# Fitting a minibinder to an IPT/TIG domain of Plexin-A2

The binder covered a patch of beta strands and adjoining loops on an IPT/TIG domain of human Plexin-A2. A methionine, a tyrosine and valines made the middle of this surface largely hydrophobic, while charged side chains and exposed backbone lay around it.

Target sequence: PSVLSLNPIRGPESGGTMVTITGHYLGAGSSVAVYLGNQTCEFYGRSMSEIVCVSPPSSNGLGPVPVSVSVDRAHVDSNLQFEY

Starting binder: SDEEQLRNFKRALLRIAKAAAEAEDDDYDKYEFFFQDEKGAKNLIRYIGRNAKRVGKSKAYKRAAKKAEKKYGKKNPVKVLAYVASTILKALN

In silico complex, binder last:
């Protein structure tokens, strides 16, 4: 699996932004997790090319946070950031 | 910004409405994957309610949810989701 892009790349500090992560083989395996910084992005669904989740309220105020993705508990390399 | 939040919400509503409508067209394997089950559809309905409140459309949401539940029943969350998503999107436009 691989991660290519994130849309939108920004959202309000209060959370609630439906974020789509685009990549390859994101539907492979039985589980997926997305984190915005150290916080869970609430999972809503996926396909082989996309993961959809909703941003939580930021625990660290404004600013960029790294986007972390795992498939079957295996980290998928990503340089993506989401900006609160 | 409030404008960015509204734009993101409208985009999400369009995505949700399209996905729910496609689930009704016998392409459910795709939407089973997206929704994973009835819980996923209910979570999206809740998402719409939370964000409708943030943009001043809580009354419209409650009305739409009540009408959808009456029309489709409590056991058809995908149809309720489709109705609510499209209705709130119209209220924002």
């Amino acid at each position: 699996p691989s991660v290519l892009s994130l849309n939108p790349i920004r959202g309000p500090e209060s959370g609630g932004t439906m974020v789509t992560i685009t990549g390859h083989y994101l539907g492979a395996g039985s589980s997926v997790a997305v984190y915005l910084g150290n916080q869970t992005c609430e999972f809503y669904g996926r396909s082989m090319s996309e993961i959809v989740c909703v941003s939580p309220p930021s625990s660290n105020g404004l600013g960029p946070v790294p986007v972390s993705v795992s498939v079957d508990r295996a980290h998928v390399d990503s340089n993506l950031q989401f900006e609160y | 910004s409030d404008e960015e939040q509204l734009r993101n919400f409208k985009r999400a509503l369009l995505r949700i409405a399209k996905a729910a409508a496609e689930a009704e067209d016998d392409d459910y394997d795709k939407y089973e994957f997206f929704f994973q089950d009835e819980k996923g559809a209910k979570n999206l309905i809740r998402y719409i309610g939370r964000n409708a409140k943030r943009v001043g459309k809580s009354k419209a949401y409650k009305r739409a949810a009540k009408k959808a539940e009456k029309k489709y029943g409590k056991k058809n969350p995908v149809k309720v989701l489709a109705y609510v998503a499209s209705t709130i999107l119209k209220a924002l436009n």

The 93-residue minibinder met this surface with its first two helices and the loop between them. All structures and effects on binding described here were computed, and none was measured in the lab. Each mutant was made from, and compared with, the best design so far, called the template, which changed only when a mutant ranked better.

## Helix 1 and the connecting loop

The first substitution, Lys18Arg, changed a helix 1 residue that had no lasting contact with the target. The mutant ranked about level with the template. Arginine found no stable partner either, so the swap probably just preserved a positive charge outside the interface.

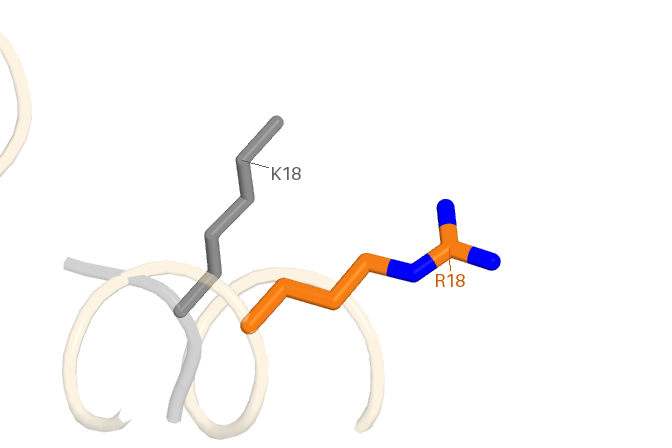
Lys18Arg is shown with the old side chain gray and the new one orange; target residues, blue in the close-ups, are too distant to appear here. These views use one predicted model apiece and draw its polar contacts as dashes; a bond that most other predictions lack is treated as absent in the text.

Asn8Ser, Ala12Met and Phe34Val came together. In helix 1, Asn8 had rested against target Pro8 and Thr17, and Ala12 against target Met18, while Phe34 in the loop had covered target Gly45 and Val52. This mutant underperformed in silico and could not be placed reliably on the target. Crowding at position 12 or lost packing at 8 and 34 could have been responsible.

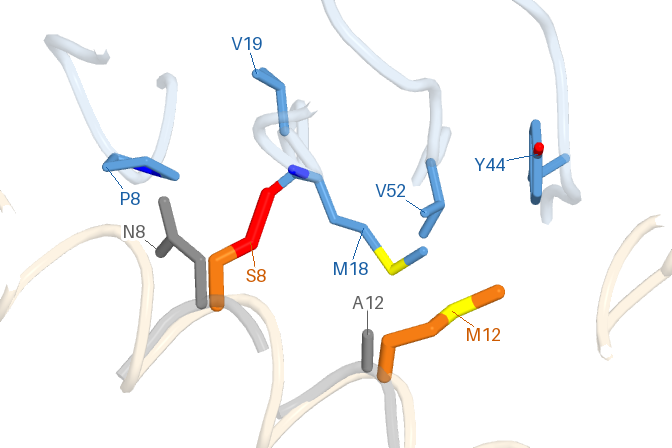
Asn8Ser and Ala12Met, with the old binder laid onto the new pose, near target Pro8, Met18, Tyr44 and Val52.

## Helix 2 and the target's glycines

Tyr47Trp enlarged a helix 2 ring that lay against target Met18, Tyr44 and Val54 and hydrogen-bonded to the backbone of target Gly16. Predicted binding was essentially unchanged. Tryptophan kept all those contacts, plausibly because it also combines a broad aromatic face with a hydrogen-bond donor.

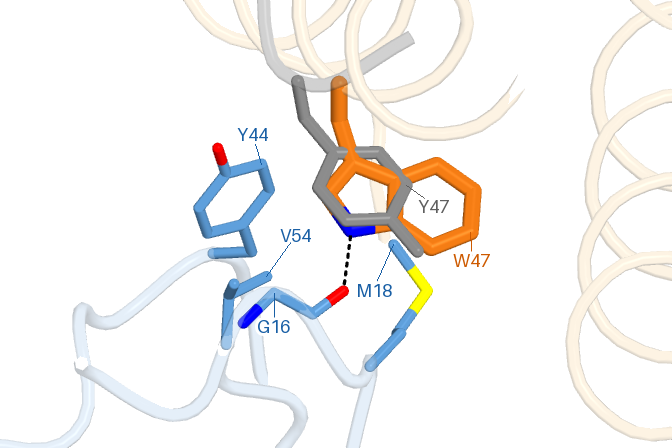
Tyr47Trp among target Gly16, Met18, Tyr44 and Val54.

Further along helix 2, Arg54Tyr replaced a side chain that hydrogen-bonded to the backbone of target Gly15. The ranking hardly moved. Tyrosine made no persistent contact, while the binder's loop gained some packing elsewhere. The Gly15 bond therefore seemed dispensable, or at least replaceable.

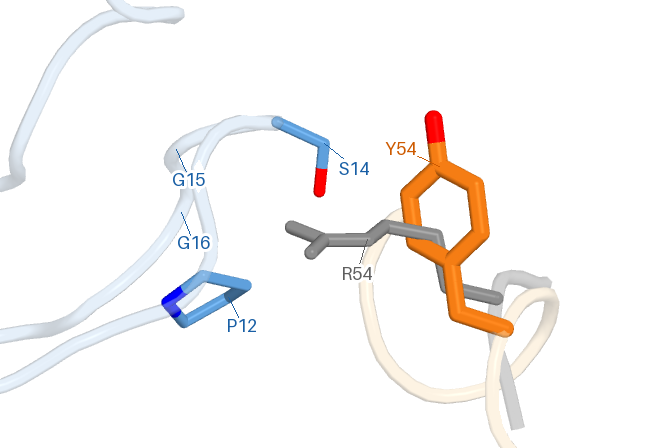
Arg54Tyr beside target Pro12, Ser14, Gly15 and Gly16.

## The central strands and their edges

Arg15His, Ile16Val and Phe33Gln altered a salt bridge to target Glu50, a contact with target Met18, and a loop residue that only grazed target Gly45 and Arg46, respectively. The combination was predicted to impair binding, and no dependable model of the complex emerged. Mostly neutral histidine would be a poor partner for glutamate and valine has less reach than isoleucine, but no substitution could be singled out.

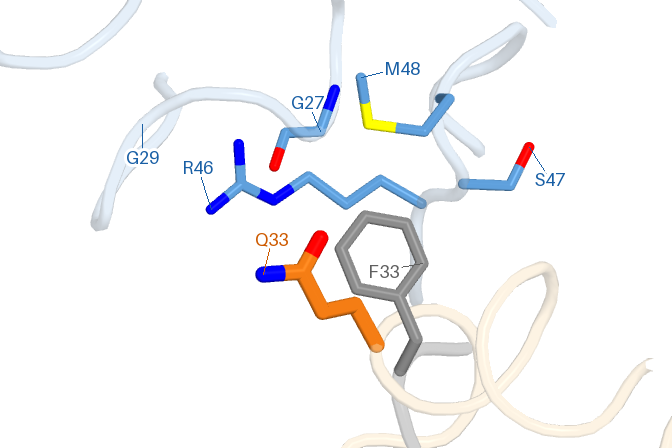
Phe33Gln near target Gly27, Gly29, Arg46, Ser47 and Met48.

The next mutant carried Leu44Trp, Arg50Phe and Asn51Lys, all in helix 2. Leu44 had leaned on target Tyr44, Arg50 had hydrogen-bonded to that tyrosine and paired with target Glu42, and Asn51 had brushed target Gly16. It ranked worse, with a binding mode too uncertain to interpret. Tryptophan may have been too bulky, though either accompanying change could have contributed.

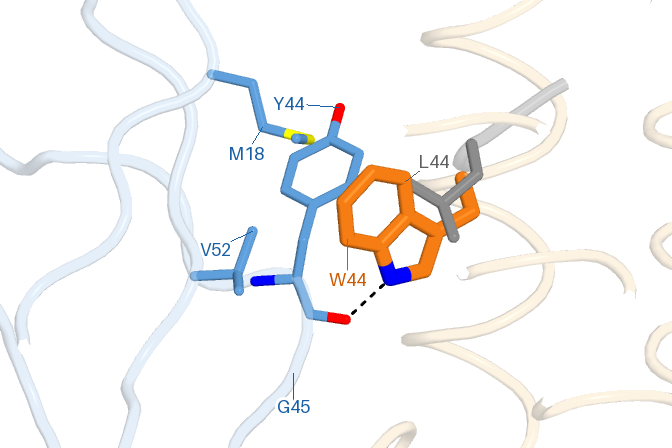
Leu44Trp with target Met18, Tyr44, Gly45 and Val52.

Phe33Tyr and Leu44Arg changed the loop ring that skimmed target Gly45 and Arg46 and the leucine beside target Tyr44. The template outperformed this pair in silico, and the mutant's placement was again unreliable. A charge next to the hydrophobic patch seemed a likelier cause than an extra hydroxyl at the edge, since burying a charge strips it of water, but neither was tested alone.

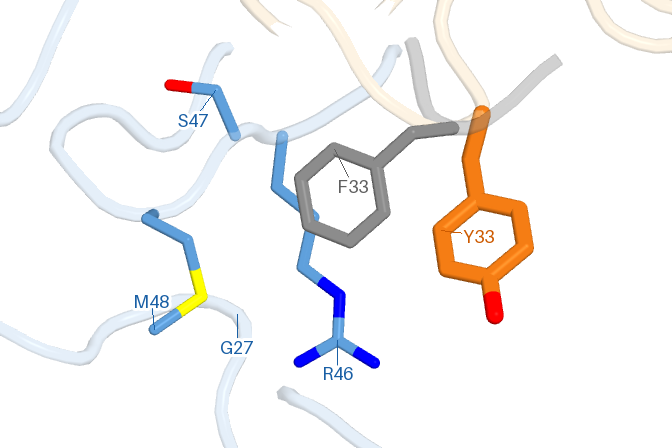
Phe33Tyr near target Gly27, Arg46, Ser47 and Met48.

Asn43Arg and Asn51Gln lengthened two helix 2 side chains, the first touching target Tyr44 and the second just reaching target Gly16. This mutant ranked better, and both substitutions entered the template. Arg43 lay against target Tyr44 and Gln51 now packed against Gly16, although binder Arg50 lost its salt bridge and Tyr47 its contact with that tyrosine. Longer polar side chains may have spanned the gap more comfortably, with each one's share unknown.

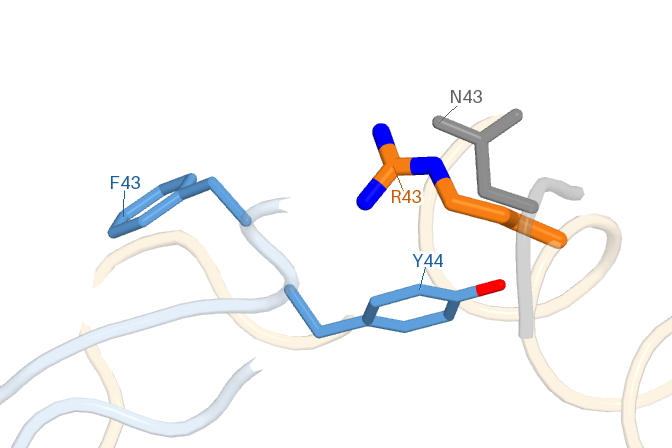
Asn43Arg beside target Phe43 and Tyr44.

## The charged rim and the hydrophobic center

In helix 1, Glu4Ser removed a side chain that packed and formed a salt bridge with target Arg10, while Ile16Leu reshaped one touching target Met18. Together they were predicted to impair binding. Leu16 still reached Met18, but Ser4 only grazed target Pro12, and binder Asn8 lost contact with target Pro8. A looser hold on this target loop was a plausible cause, though the leucine could not be excluded.

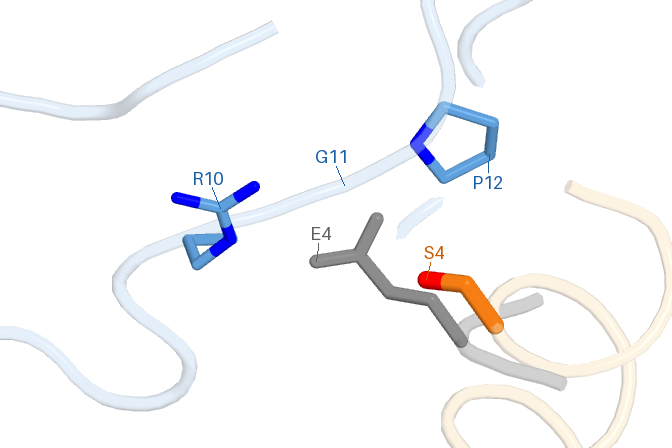
Glu4Ser next to target Arg10, Gly11 and Pro12.

Leu44Phe, at the contact with target Tyr44, was paired with Lys57Val, at a helix 3 position with no regular target partner. The result was roughly a tie. Phe44 reached target Met18 as well as Tyr44, Val57 stayed out of the interface, and binder Arg15 lost its salt bridge to target Glu50. Gains and losses may have cancelled, and neither substitution was kept.

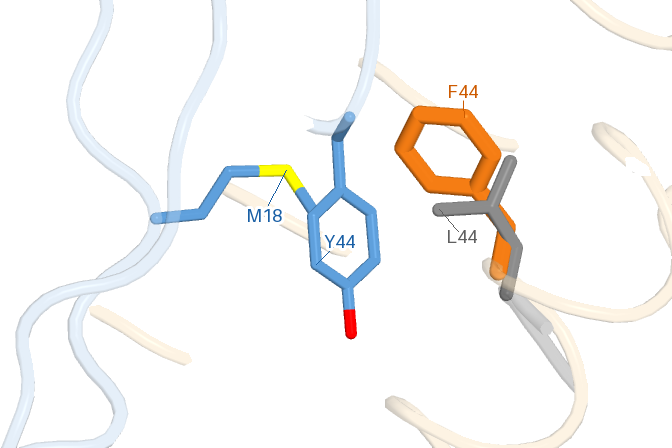
Leu44Phe with target Met18 and Tyr44.

Phe34Asn and Tyr47His made two aromatic positions smaller and more polar. In this template Phe34 touched target Val52, and Tyr47 met target Met18, Val54 and the Gly16 backbone. The mutant underperformed in silico. The binder shifted, with Asn34 hydrogen-bonding to the backbone of target Phe43 and Tyr44, and His47 to Tyr44. Those bonds apparently did not make up for the contacts these positions lost with Val52, Met18 and Gly16.

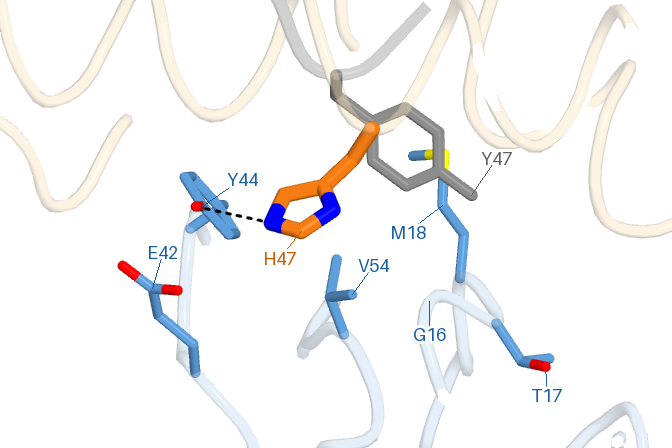
Tyr47His among target Gly16, Met18, Glu42, Tyr44 and Val54.

Arg15Leu, Ala19Arg and Leu44Phe followed. Arg15 had paired with target Glu50, Ala19, a helical turn away, had lacked a consistent contact, and Leu44 had touched target Tyr44. The trio outperformed the template in silico and was carried forward. Arg19 took over the Glu50 salt bridge, Leu15 settled against target Val52, and Phe44 spanned target Met18 and Tyr44. Moving the charge probably allowed more hydrophobic packing without giving up the pairing with Glu50, although binder Glu4 lost its salt bridge to target Arg10.

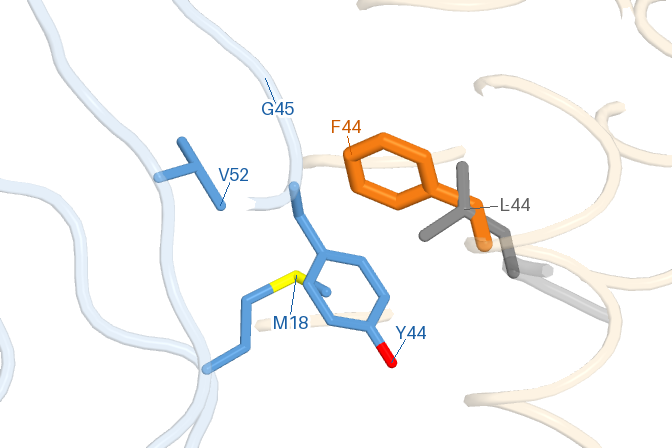
Leu44Phe amid target Met18, Tyr44, Gly45 and Val52.

## The contact face of helix 2

Tyr47Val and Arg54Gln both shortened side chains. Tyr47 had covered target Met18, Tyr44 and Val54 and bonded to the Gly16 backbone, while Arg54 had bonded to target Ser14 and the Gly15 backbone. The mutant ranked far worse and gave no trustworthy bound arrangement. Because Arg54 had been replaceable earlier, suspicion fell mainly on valine, which has neither tyrosine's reach nor a side-chain donor.

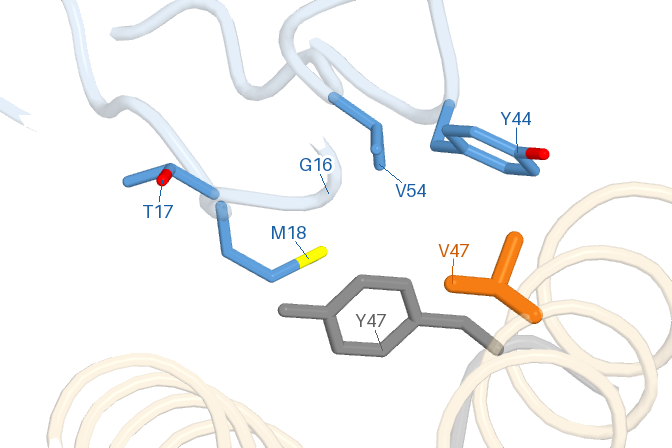
Tyr47Val with target Gly16, Thr17, Met18, Tyr44 and Val54.

Phe44Leu restored the original residue where the ring had bridged target Met18 and Tyr44. The reversion was predicted to impair binding. Leucine kept Tyr44 but lost Met18, and salt bridges gained elsewhere did not compensate. This isolated a contribution from Phe44 in this template, probably through its longer reach, although the earlier tie suggested that the benefit depended on the surrounding sequence.

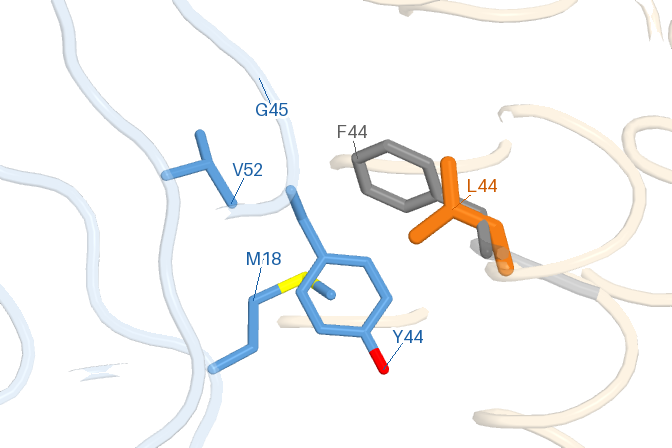
Phe44Leu near target Met18, Tyr44, Gly45 and Val52.

Arg50Met replaced a hydrogen-bond partner of target Tyr44. It ranked neither clearly better nor clearly worse. Methionine did not stay in contact with the target, and in the binder's loop Glu32 took over from Phe33 at target Ser47 and Met48. The arginine's hydrogen bond thus appeared nonessential.

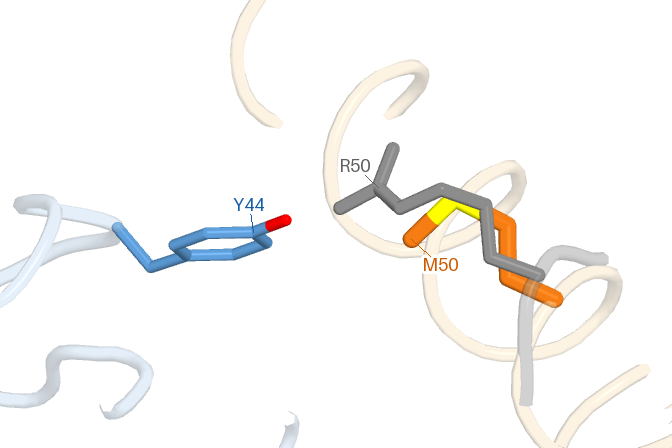
Arg50Met beside target Tyr44.

## Polar contacts around the center

Arg19Lys exchanged the helix 1 cation that paired with target Glu50. It was predicted to improve binding, so lysine joined the template. The salt bridge persisted, and binder Phe44 additionally reached target Val52. The shorter side chain may have let the binder settle slightly differently, but the contacts gave no clear explanation.

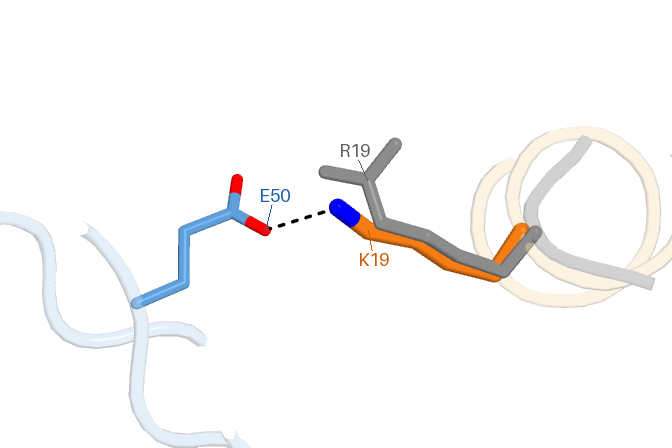
Arg19Lys with target Glu50.

Asn8Gln extended an amide that touched target Pro8 and Thr17 and hydrogen-bonded to the backbone of target Arg10. Computed binding stayed about the same. Glutamine kept the backbone bond and Thr17 while losing Pro8, which suggested that either amide could serve here.

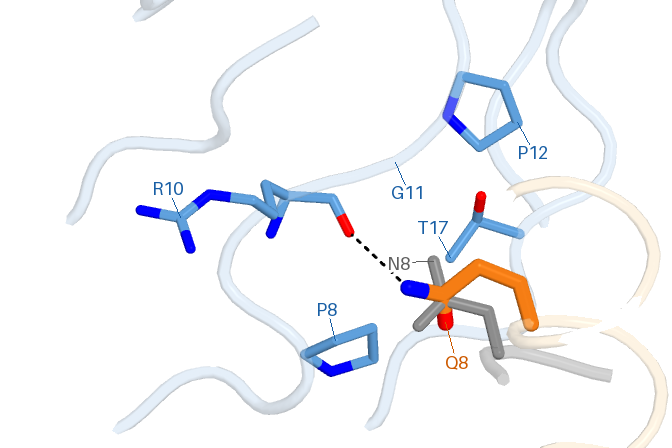
Asn8Gln among target Pro8, Arg10, Gly11, Pro12 and Thr17.

Arg43Phe replaced a helix 2 residue that lay against target Tyr44 and, in this template, hydrogen-bonded to the backbone of target Phe43 and Tyr44. The mutant underperformed in silico by a wide margin. The ring touched target Glu42, Phe43, Tyr44 and Val54, but the hydrogen bonds were gone. Broader packing was probably a poor trade for leaving the strand's backbone without its polar partner.

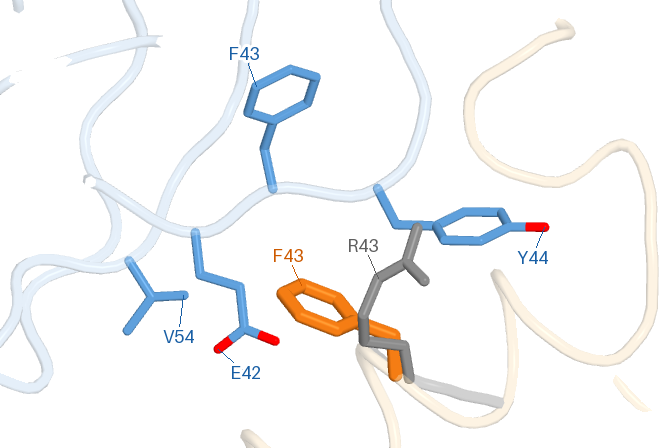
Arg43Phe next to target Glu42, Phe43, Tyr44 and Val54.

## The whole interface

The best design was the template obtained with Arg19Lys. It ranked far better than the starting binder, differed from it by Arg15Leu, Ala19Lys, Asn43Arg, Leu44Phe and Asn51Gln, and had a confidently predicted interface.

Final binder: SDEEQLRNFKRALLLIAKKAAEAEDDDYDKYEFFFQDEKGAKRFIRYIGRQAKRVGKSKAYKRAAKKAEKKYGKKNPVKVLAYVASTILKALN

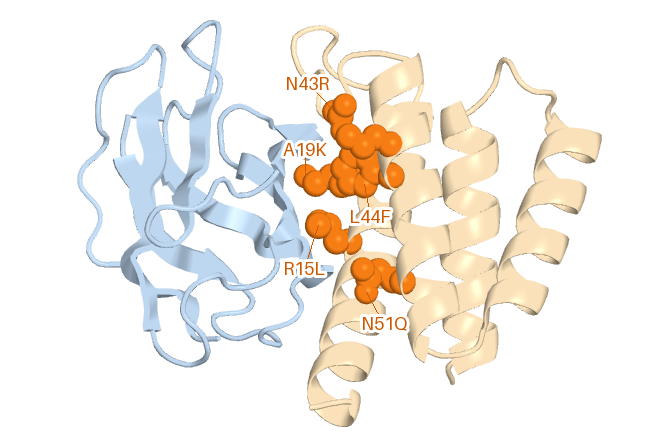
The final complex, with the target pale blue, the binder pale orange and the side chains that differ from the start as orange spheres.

The predictions favored aromatic cover over target Met18, Tyr44, Val52 and Val54, supplied by phenylalanine at binder position 44 and a large hydrogen-bonding ring, tyrosine or tryptophan, at 47. Binder Ala12, Leu15, Ile16 and Phe34 completed that packing, though none was tested alone.

Around the center, they favored arginine at binder position 43 to bond with the target's strand backbone, and a cation at 19, preferably lysine, facing target Glu50. Either amide served at position 8, while support for binder Glu4 and Gln51 came only from combined substitutions. Binder positions 18, 50 and 54 tolerated the single changes tried.

The predictions argued against trading the backbone bonds of Arg43 for hydrophobic bulk or returning Phe44 to leucine. Less certainly, because other substitutions came along, they also disfavored shrinking the rings at 34 and 47 or placing arginine or tryptophan at 44.